The target is an HTH MerR-type domain-containing protein from Lactobacillaceae, with the sequence: MMNLLYQPNVTGGQAKLDKNQLMRIGAFAKAANVTIRTVRYYLECGLLPPEKRNENNQRIFNDEDLHWITNLHYLREAGMSIVELQHYTTLVREGDSSLPQRIELMREQRKRVIASIADKQEQLKVIDHKLERYLAGDSAVM

The starting binder is a nanobody, numbered sequentially along its chain rather than by an antibody scheme: QVQLVESGGGLVQAEGSLRLSCLVSGDVPFIGIMGWYRQAPGKQREFVARIIGDDIIDYADSVRGRFTISKDNSKKTLYLQMGSLQPEDTAVYYCRLLFLEDYWGQGTQVTVSS

Predicted complex (target, then binder):
């Protein structure tokens, strides 16, 4: 199972704790390759673990939060709605008992992605045909 | 297959310099958090340096001012320039890439003799 849970998940040795291993929201958004607005939106939607704060009351994020948000965002970009992601997040937090439901969610999402790929392939054929006609000098083609 | 392959380690005298490289290959984006960790014999692996995105850089206090982390996006390569090396820097140095998955290299030995 891909580790999409919020729990610490470190392969290999553990580094000594260092405040530089924590990120404020700006660095976290950069690390996740999303905007700060997206991070705030996911927090508001309950899609990220409950916020943590440092002694200066600033939001902080760790490596496990990064692993989670990058996987969640990829599912969003693949076409899952916010409501579907909220359901998925709840299922992941339930652990092994929800595995059949998570498999079914991913199978449905897989079907939608496959259909989207097929649609894009057809669109590419149209573009390729237009390019072929233009490169052959047919300037009247729409 | 995704691979992180470190190179550039070796034996060097105190006050010397080394440059480590980490080539990231395979079907993985060269983004997220990239960094260097090290593990001396009998000690826990410890943080050395990281780049977040392209421009946020953090160093462990023990290496600040002596080590410089950088990367080349076009070559998918992460670097660590180590200067003013001391025997205490002797360790296996590991490259790390964290984004969708948490990837680690196999490590490269750095040995600093006095």
């Amino acid at each position: 199972m891909m580790n999409l849970l919020y729990q610490p998940n470190v392969t290999g040795g553990q580094a000594k704790l260092d405040k530089n291993q924590l990120m404020r929201i700006g660095a976290f958004a950069k690390a996740a390759n999303v905007t700060i607005r997206t991070v705030r939106y996911y927090l508001e939607c309950g899609l990220l673990p409950p916020e943590k704060r440092n002694e200066n009351n600033q939001r902080i994020f760790n490596d496990e939060d990064l692993h989670w948000i990058t996987n969640l965002h990829y599912l969003r970009e693949a076409g899952m709605s916010i409501v579907e992601l909220q359901h998925y997040t709840t299922l992941v937090r339930e652990g092994d008992s929800s595995l059949p439901q998570r498999i079914e969610l991913m199978r449905e999402q897989r079907k939608r992605v496959i259909a989207s790929i097929a649609d894009k392939q057809e669109q590419l054929k149209v573009i390729d045909h237009k390019l072929e006609r233009y490169l052959a000098g047919d300037s009247a083609v729409m | 297959q995704v691979q992180l392959v470190e190179s550039g380690g070796g034996l060097v005298q105190a006050e010397g310099s080394l440059r480590l490289s980490c080539l990231v290959s395979g079907d993985v984006p060269f983004i997220g958090i990239m960094g260097w960790y090290r593990q001396a014999p009998g000690k826990q692996r410890e943080f050395v340096a990281r780049i977040i995105g392209d421009d946020i850089i953090d160093y462990a206090d023990s290496v600040r001012g002596r080590f410089t982390i950088s990367k080349d996006n076009s070559k998918k390569t992460l670097y660590l320039q180590m200067g003013s090396l001391q025997p205490e820097d002797t360790a296996v140095y590991y490259c790390r890439l964290l984004f969708l998955e948490d990837y680690w290299g196999q490590g490269t030995q750095v040995t600093v003799s006095s």

The site is largely helical. Binder CDR1 and CDR2 meet the target between Asn20 and Asn33, while CDR3 reaches target Ala32, Asn33 and the helical surface from Asp63 to Tyr74. Salt bridges join binder Asp55 to target Lys30 and binder Arg96 to target Asp63. All structures and binding changes described here are computed, and none has been confirmed by measurement. Each variant is compared with its parent sequence, the best design up to that point.

## Variant 1: G32K

Binder Gly32, in CDR1, only grazes target Ala31. Once G32K is introduced, the nanobody is predicted to bind far more weakly, and the parent stays. The variant cannot be placed reliably on the target. Lysine may be too large here, or the loop may need the backbone freedom of glycine.

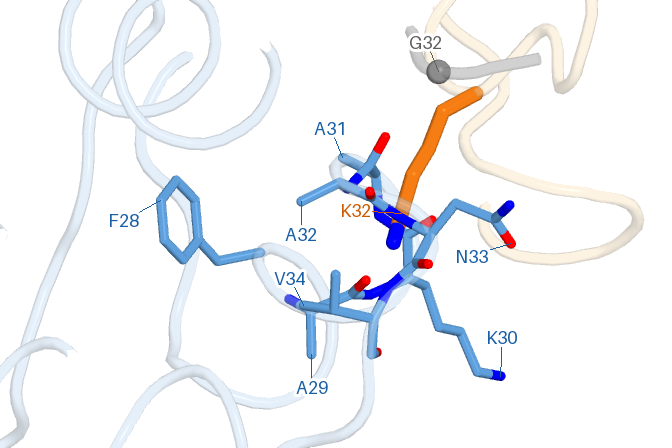
G32K laid onto the parent pose near target Lys30, Ala31 and Ala32, with the old residue gray, the new side chain orange and the target blue. These views use one predicted model apiece and draw its polar contacts as dashes; only those that persist from model to model count as bonds in the text.

## Variant 2: I33L and R50Q

Binder Ile33, in CDR1, rests against target Met23, Ala31 and Leu66. Arg50, in CDR2, hydrogen-bonds to the target backbone at Asn20, Gln21 and Leu22, and lies against Gln21. The prediction places I33L with R50Q above the parent, and both are carried forward.

The pose shifts: Leu33 keeps target Met23 and Leu66, Gln50 only brushes Asn20 and Gln21, and a backbone hydrogen bond to target Thr70 passes from binder Phe99 to Leu100. The thinner contacts do not explain the gain, and neither substitution can be credited alone.

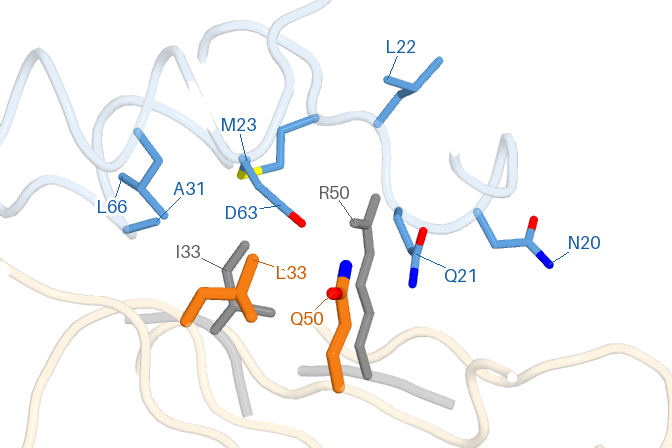
I33L and R50Q with target Asn20, Gln21, Met23 and Leu66.

## Variant 3: R96Y and D102S

In CDR3, Arg96 forms the salt bridge with target Asp63, while Asp102 has no stable partner. R96Y with D102S is predicted to be strongly affinity-reducing and is discarded.

In a shifted pose, Ser102 hydrogen-bonds to target His67, but Tyr96 merely grazes Gln21. Binder Leu33, Phe47 and Leu98 lose target Met23, Asn20 and Asp63, respectively. Losing the charge pair is a plausible cause, although the substitutions are not separated.

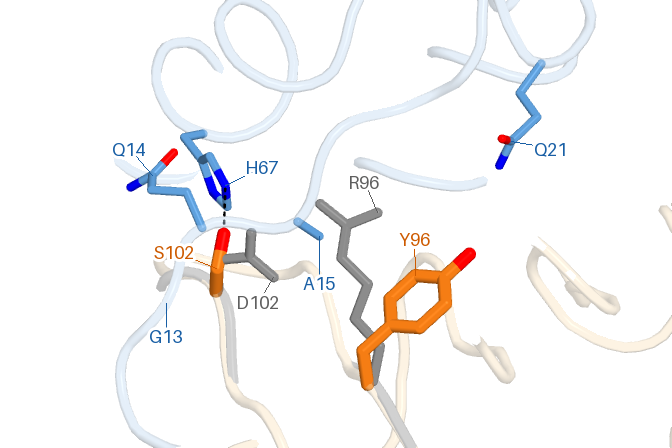
R96Y and D102S near target Gln21 and His67, with the parent laid onto the new pose.

## Variant 4: Y59N

Tyr59, in CDR2, makes marginal contact with target Asn20. If the binder takes on Y59N, its engagement with the target will likely be preserved at about the same level, so the parent is retained. Asn59 is equally marginal, suggesting that the aromatic ring contributes little.

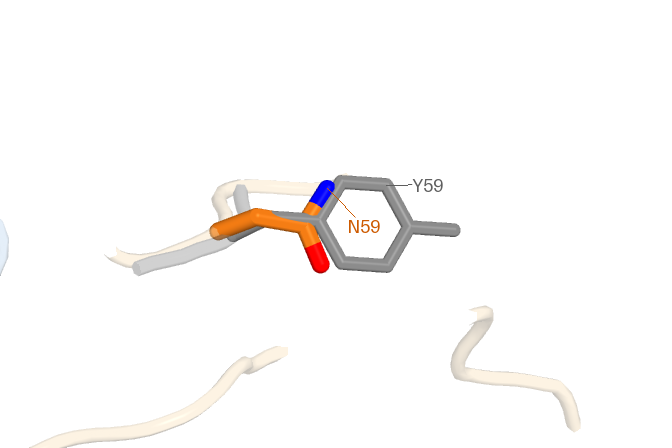
Y59N, with no target residue close enough to be drawn.

## Variant 5: D102Y

Asp102, in CDR3, still lacks a lasting target contact. With D102Y, predicted binding improves, and this variant becomes the parent sequence.

The pose adjusts and Tyr102 lies against target His67. An aromatic ring offers histidine a broad packing surface, and removing a negative charge near target Asp63 and Glu64 may also help.

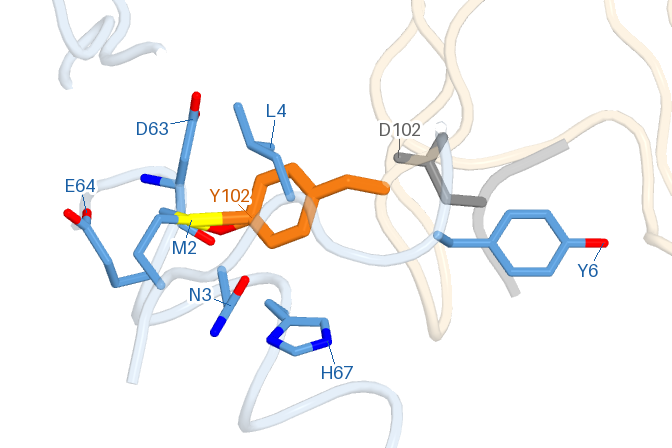
D102Y with target Asp63, Glu64 and His67.

## Variant 6: P29L and E101T

Pro29 in CDR1 lightly touches target Tyr74, as Glu101 in CDR3 does target His67. Once P29L and E101T are introduced, the nanobody becomes a much weaker binder in the prediction, and both are dropped. No dependable pose emerges. Such faint contacts do not explain the loss, though either residue might support the shape of its loop.

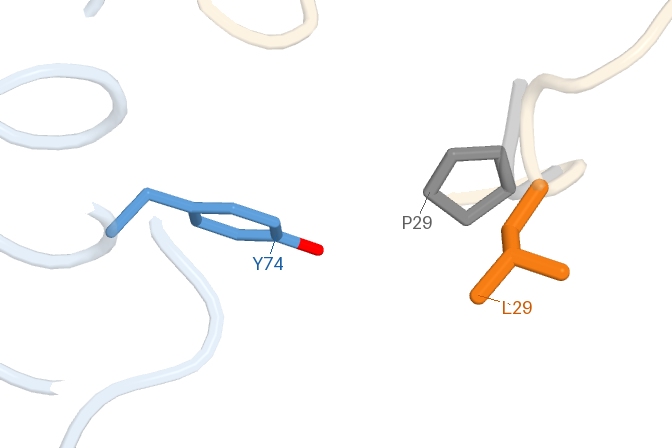
P29L laid onto the parent pose beside target Tyr74.

## Variant 7: L33H and F99H

In the current parent, Leu33 contacts target Leu66, and Phe99 in CDR3 sits among target Ala32, Asn33, Thr70 and Tyr74. Computation places L33H with F99H far below the parent, which is kept. The binding mode becomes uncertain. Both substitutions put a polar ring where a nonpolar side chain fitted, and either could leave hydrogen-bonding groups buried without partners.

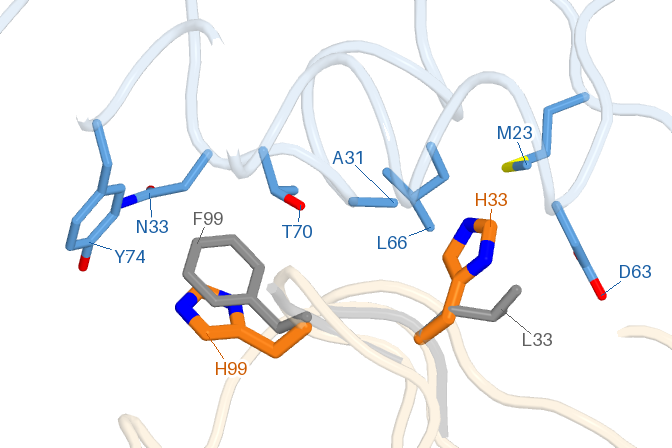
L33H and F99H laid onto the parent pose near target Met23, Leu66, Thr70 and Tyr74.

## Variant 8: L100N and Y102S

Leu100, in CDR3, hydrogen-bonds through its backbone to target His67, Thr70 and Asn71, and nestles against Thr70, Asn71 and Tyr74. Tyr102 covers target His67. L100N with Y102S is expected to reduce affinity sharply and is not adopted. The model finds no convincing placement, possibly because small polar side chains remove much of the surface that CDR3 presses against the helix.

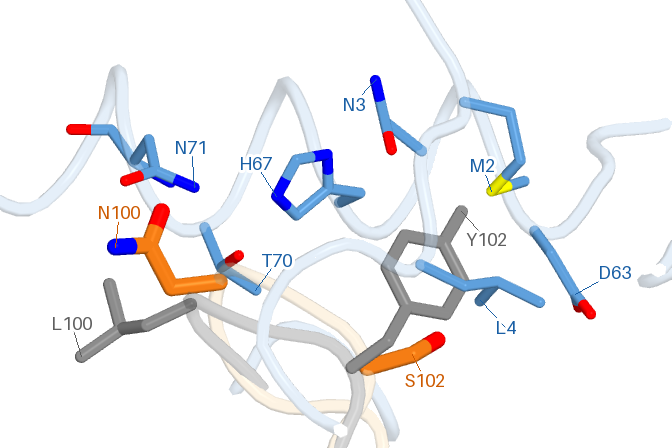
L100N and Y102S laid onto the parent pose near target His67, Thr70 and Asn71.

## Variant 9: L33R and G53L

Leu33 leans on target Leu66, and Gly53 in CDR2 skims target Lys30. If the binder takes on L33R and G53L, its engagement will likely be severely impaired, so the parent stands. The complex cannot be modelled with confidence. Arginine would bring charge into a nonpolar patch and leucine could crowd the CDR2 loop; either might be responsible.

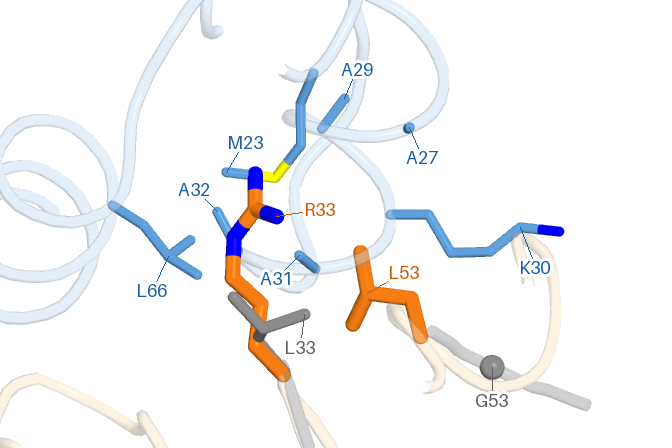
L33R and G53L laid onto the parent pose near target Met23, Lys30 and Leu66.

## Variant 10: L100V

The side chain of binder Leu100 meets target Thr70, Asn71 and Tyr74, alongside its backbone hydrogen bonds. With L100V alone, predicted binding deteriorates greatly, and the parent is unchanged.

Val100 keeps the hydrogen bonds and the contacts with Thr70 and Tyr74, but no longer packs against Asn71, and the pose moves. The shorter side chain may fit less well in this parent, though that small difference hardly accounts for so large a drop.

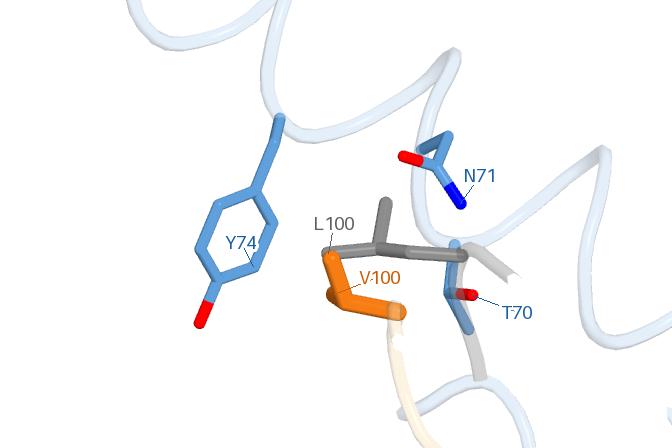
L100V with target Thr70, Asn71 and Tyr74.

## Variant 11: I52Q

Ile52, in CDR2, fits against target Met23, Ala27, Lys30 and Ala31. Once I52Q is introduced, the binder is predicted to be far weaker, and isoleucine is retained. No trustworthy pose remains. Methionine, the alanines and the lysine's aliphatic stem form a nonpolar surface that probably cannot compensate for taking a glutamine amide out of water.

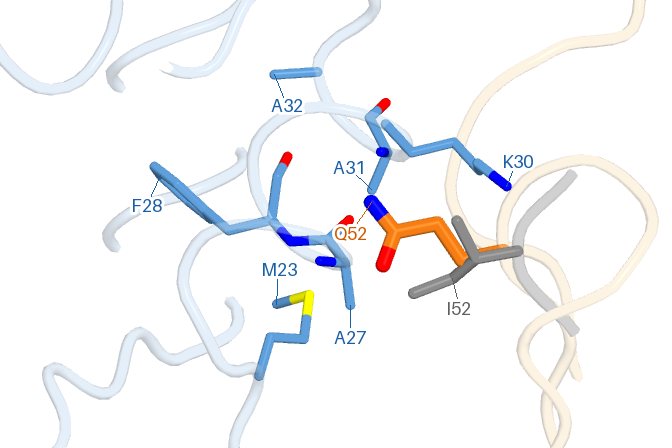
I52Q laid onto the parent pose near target Met23, Ala27, Lys30 and Ala31.

## Variant 12: M34L, Y59A and L100V

Neither Met34 in CDR1 nor Tyr59 in CDR2 holds a persistent target contact in this parent, while Leu100 lies against target Thr70, Asn71 and Tyr74. The prediction ranks M34L, Y59A and L100V together above the parent, and all three are carried forward.

Leu34 makes no regular target contact, Ala59 gains a backbone hydrogen bond to target Asn20, and Val100 has the same contacts as in variant 10. Since L100V alone was strongly unfavorable, its effect appears to depend on its companions. Alanine might let the backbone approach Asn20, or Leu34 might adjust the nanobody core, but neither is isolated.

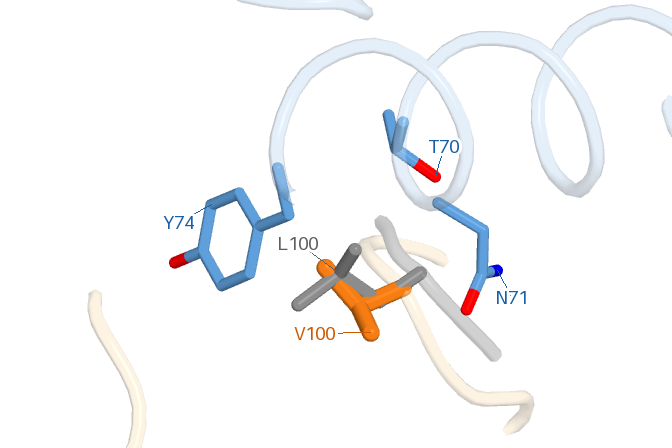
L100V in the triple variant, with target Thr70, Asn71 and Tyr74.

## Variant 13: Y102D

Binder Tyr102 rests on target His67. The reversion Y102D is predicted to be strongly affinity-reducing, and tyrosine stays.

Asp102 finds no stable partner. Further away, binder Gln44 and Phe47 lose target Lys16 and Asp18, and Gln50 loses a hydrogen bond to the backbone of target Gln21. Together with variant 5, this suggests that the ring helps seat the whole binder.

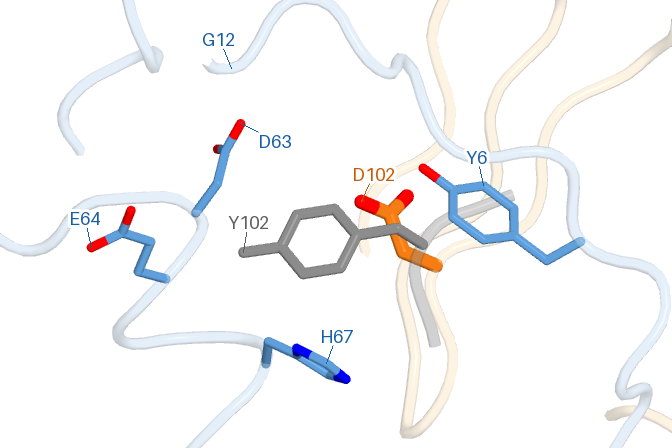
Y102D with target Asp63, Glu64 and His67.

## Variant 14: L33N

Binder Leu33 now contacts both Met23 and Leu66 of the target. If the binder takes on L33N, its engagement will likely be impaired, so the substitution is set aside.

The new asparagine only brushes target Met23, Ala31, Asp63 and Leu66. The pose shifts, and binder Gln44, Phe47 and Gln50 lose the same contacts as in variant 13. This patch seems to prefer an aliphatic side chain, consistent with the histidine and arginine variants.

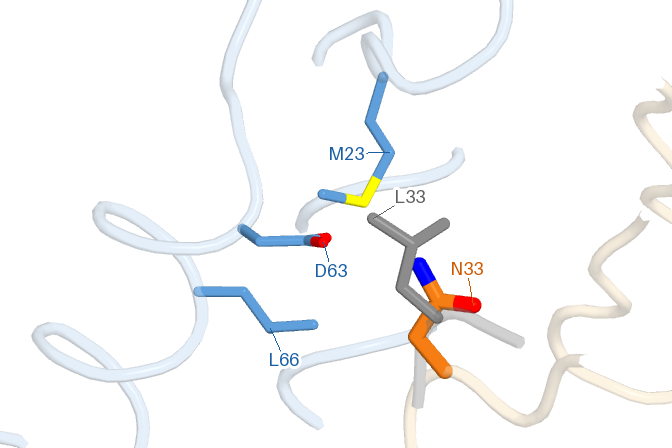
L33N with target Met23, Asp63 and Leu66.

## Variant 15: Q50R, V100L and Y102D

Binder Gln50 hydrogen-bonds to the backbone of target Gln21, Val100 meets target Thr70 and Tyr74, and Tyr102 covers target His67. With Q50R, V100L and Y102D, all restoring starting residues, predicted binding deteriorates and the parent is kept.

In an altered pose, Arg50 bonds to the backbone of target Leu22, Leu100 regains packing with Asn71, and Asp102 grazes Gln7 and Pro8. Binder Tyr37, Gln44 and Phe47 lose their respective links to target Gln21, Lys16 and Asp18. The decline is milder than with Y102D alone, so the other reversions may partly compensate.

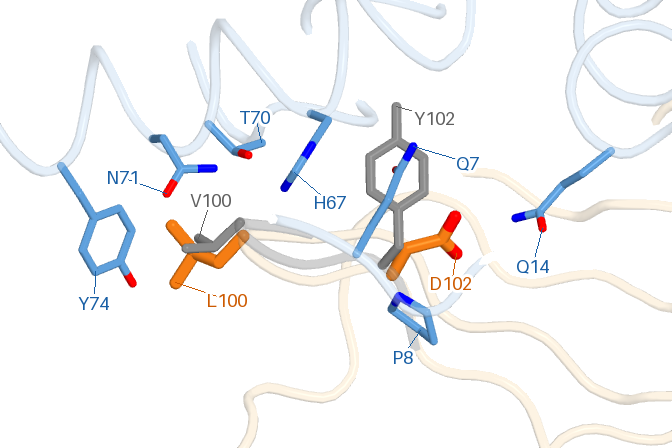
V100L and Y102D with target Gln7, Pro8, Thr70, Asn71 and Tyr74.

## Variant 16: A59D, L98Y and Y102R

The backbone of binder Ala59 bonds to target Asn20. In CDR3, Leu98 lies against target Asp63, Leu66 and His67, and Tyr102 against His67. Once A59D, L98Y and Y102R are introduced, modelled binding becomes far weaker, and none is retained. The variant has no well-defined pose. Crowding at position 98, loss of the ring at 102 and the added charges are all possible causes.

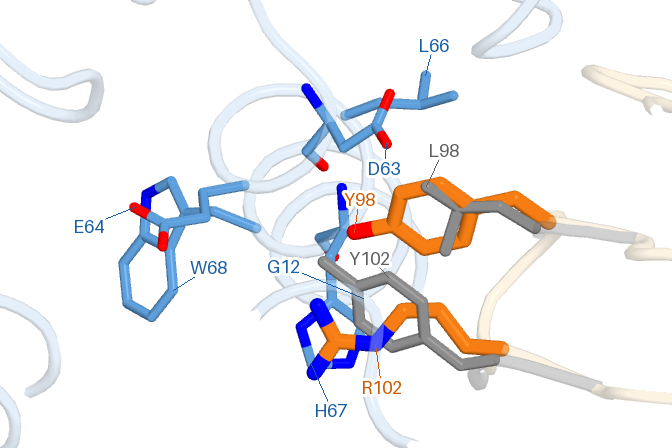
L98Y and Y102R laid onto the parent pose near target Asp63, Leu66 and His67.

## Variant 17: D58H, R96F and F99L

Asp58 in CDR2 just reaches target Asn20, Arg96 pairs with target Asp63, and Phe99 contacts target Ala32, Asn33, Thr70 and Tyr74. Computation puts D58H, R96F and F99L together far below the parent, which remains in place. No reliable complex is obtained. Phenylalanine cannot form the salt bridge, and leucine may underfill the space at position 99, but their shares of the loss are unknown.

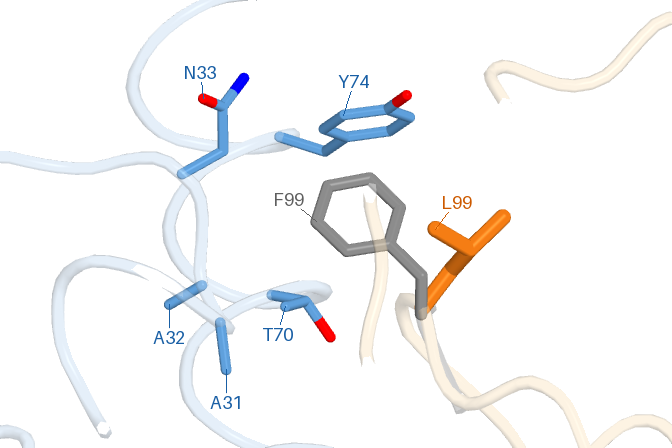
F99L laid onto the parent pose near target Ala32, Asn33, Thr70 and Tyr74.

## Variant 18: I52V, D58E and R96K

Binder Ile52 contacts target Met23, Ala27, Lys30 and Ala31, Asp58 skims target Asn20, and Arg96 pairs with target Asp63. The combination of I52V, D58E and R96K is predicted to reduce affinity greatly and is not carried forward.

Val52 loses Lys30, but Glu58 settles against Asn20 and Lys96 keeps the salt bridge. Binder Tyr102 even gains contact with target Pro8 and a hydrogen bond to the Asp63 backbone. These contacts do not explain the large loss, which suggests that conserving chemical class is not enough.

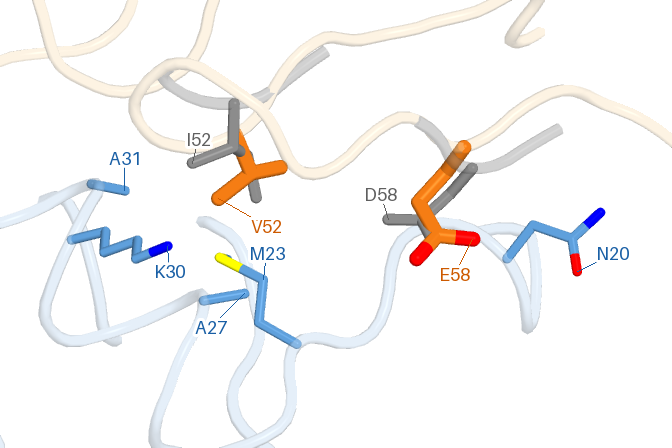
I52V and D58E with target Asn20, Met23, Ala27, Lys30 and Ala31.

## The final design

The best design is variant 12, which carries I33L, M34L, R50Q, Y59A, L100V and D102Y. It is predicted to bind far better than the start, with a confidently modelled interface. Its sequence is: QVQLVESGGGLVQAEGSLRLSCLVSGDVPFIGLLGWYRQAPGKQREFVAQIIGDDIIDAADSVRGRFTISKDNSKKTLYLQMGSLQPEDTAVYYCRLLFVEYYWGQGTQVTVSS

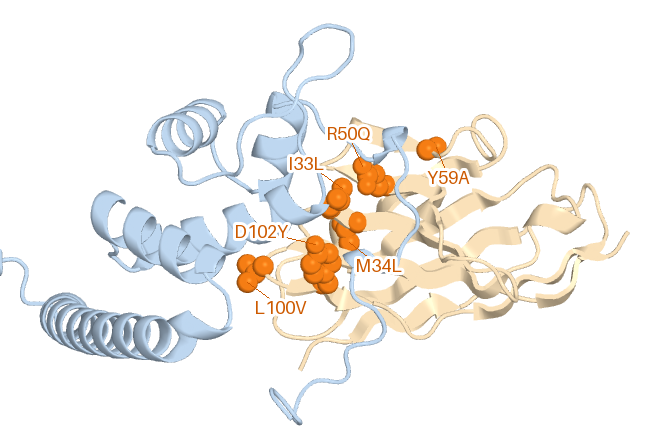
The final complex, with the target pale blue, the binder pale orange and the side chains that differ from the start as orange spheres.

## What the target asks of a binder

The predictions favor aliphatic side chains on the target's nonpolar patch: binder Leu33 against Met23 and Leu66, and Ile52 against Met23, Ala27, Lys30 and Ala31. Along the target helix from Asp63 to Tyr74, they favor Leu98, an aromatic Phe99, a nonpolar residue at 100 with its backbone hydrogen bonds intact, and, most clearly, Tyr102 against His67. Valine at 100 is favored only in the company of Leu34 and Ala59.

The final model also retains the salt bridges from binder Asp55 to target Lys30 and from Arg96 to Asp63, although neither is tested alone. Binder Gln50, Ala59 and framework Asp61 hydrogen-bond around target Asn20 and Gln21, while framework Tyr37, Gln44, Arg45, Phe47 and Trp104 extend the interface over target residues between Val10 and Gln21.

The predictions disfavor polar side chains at binder positions 33 and 52, lysine in place of Gly32, and aspartate at 102. Every variant that replaces Arg96, Leu98 or Phe99 also fares much worse, always alongside other substitutions, so these residues are best kept even though their individual contributions remain uncertain.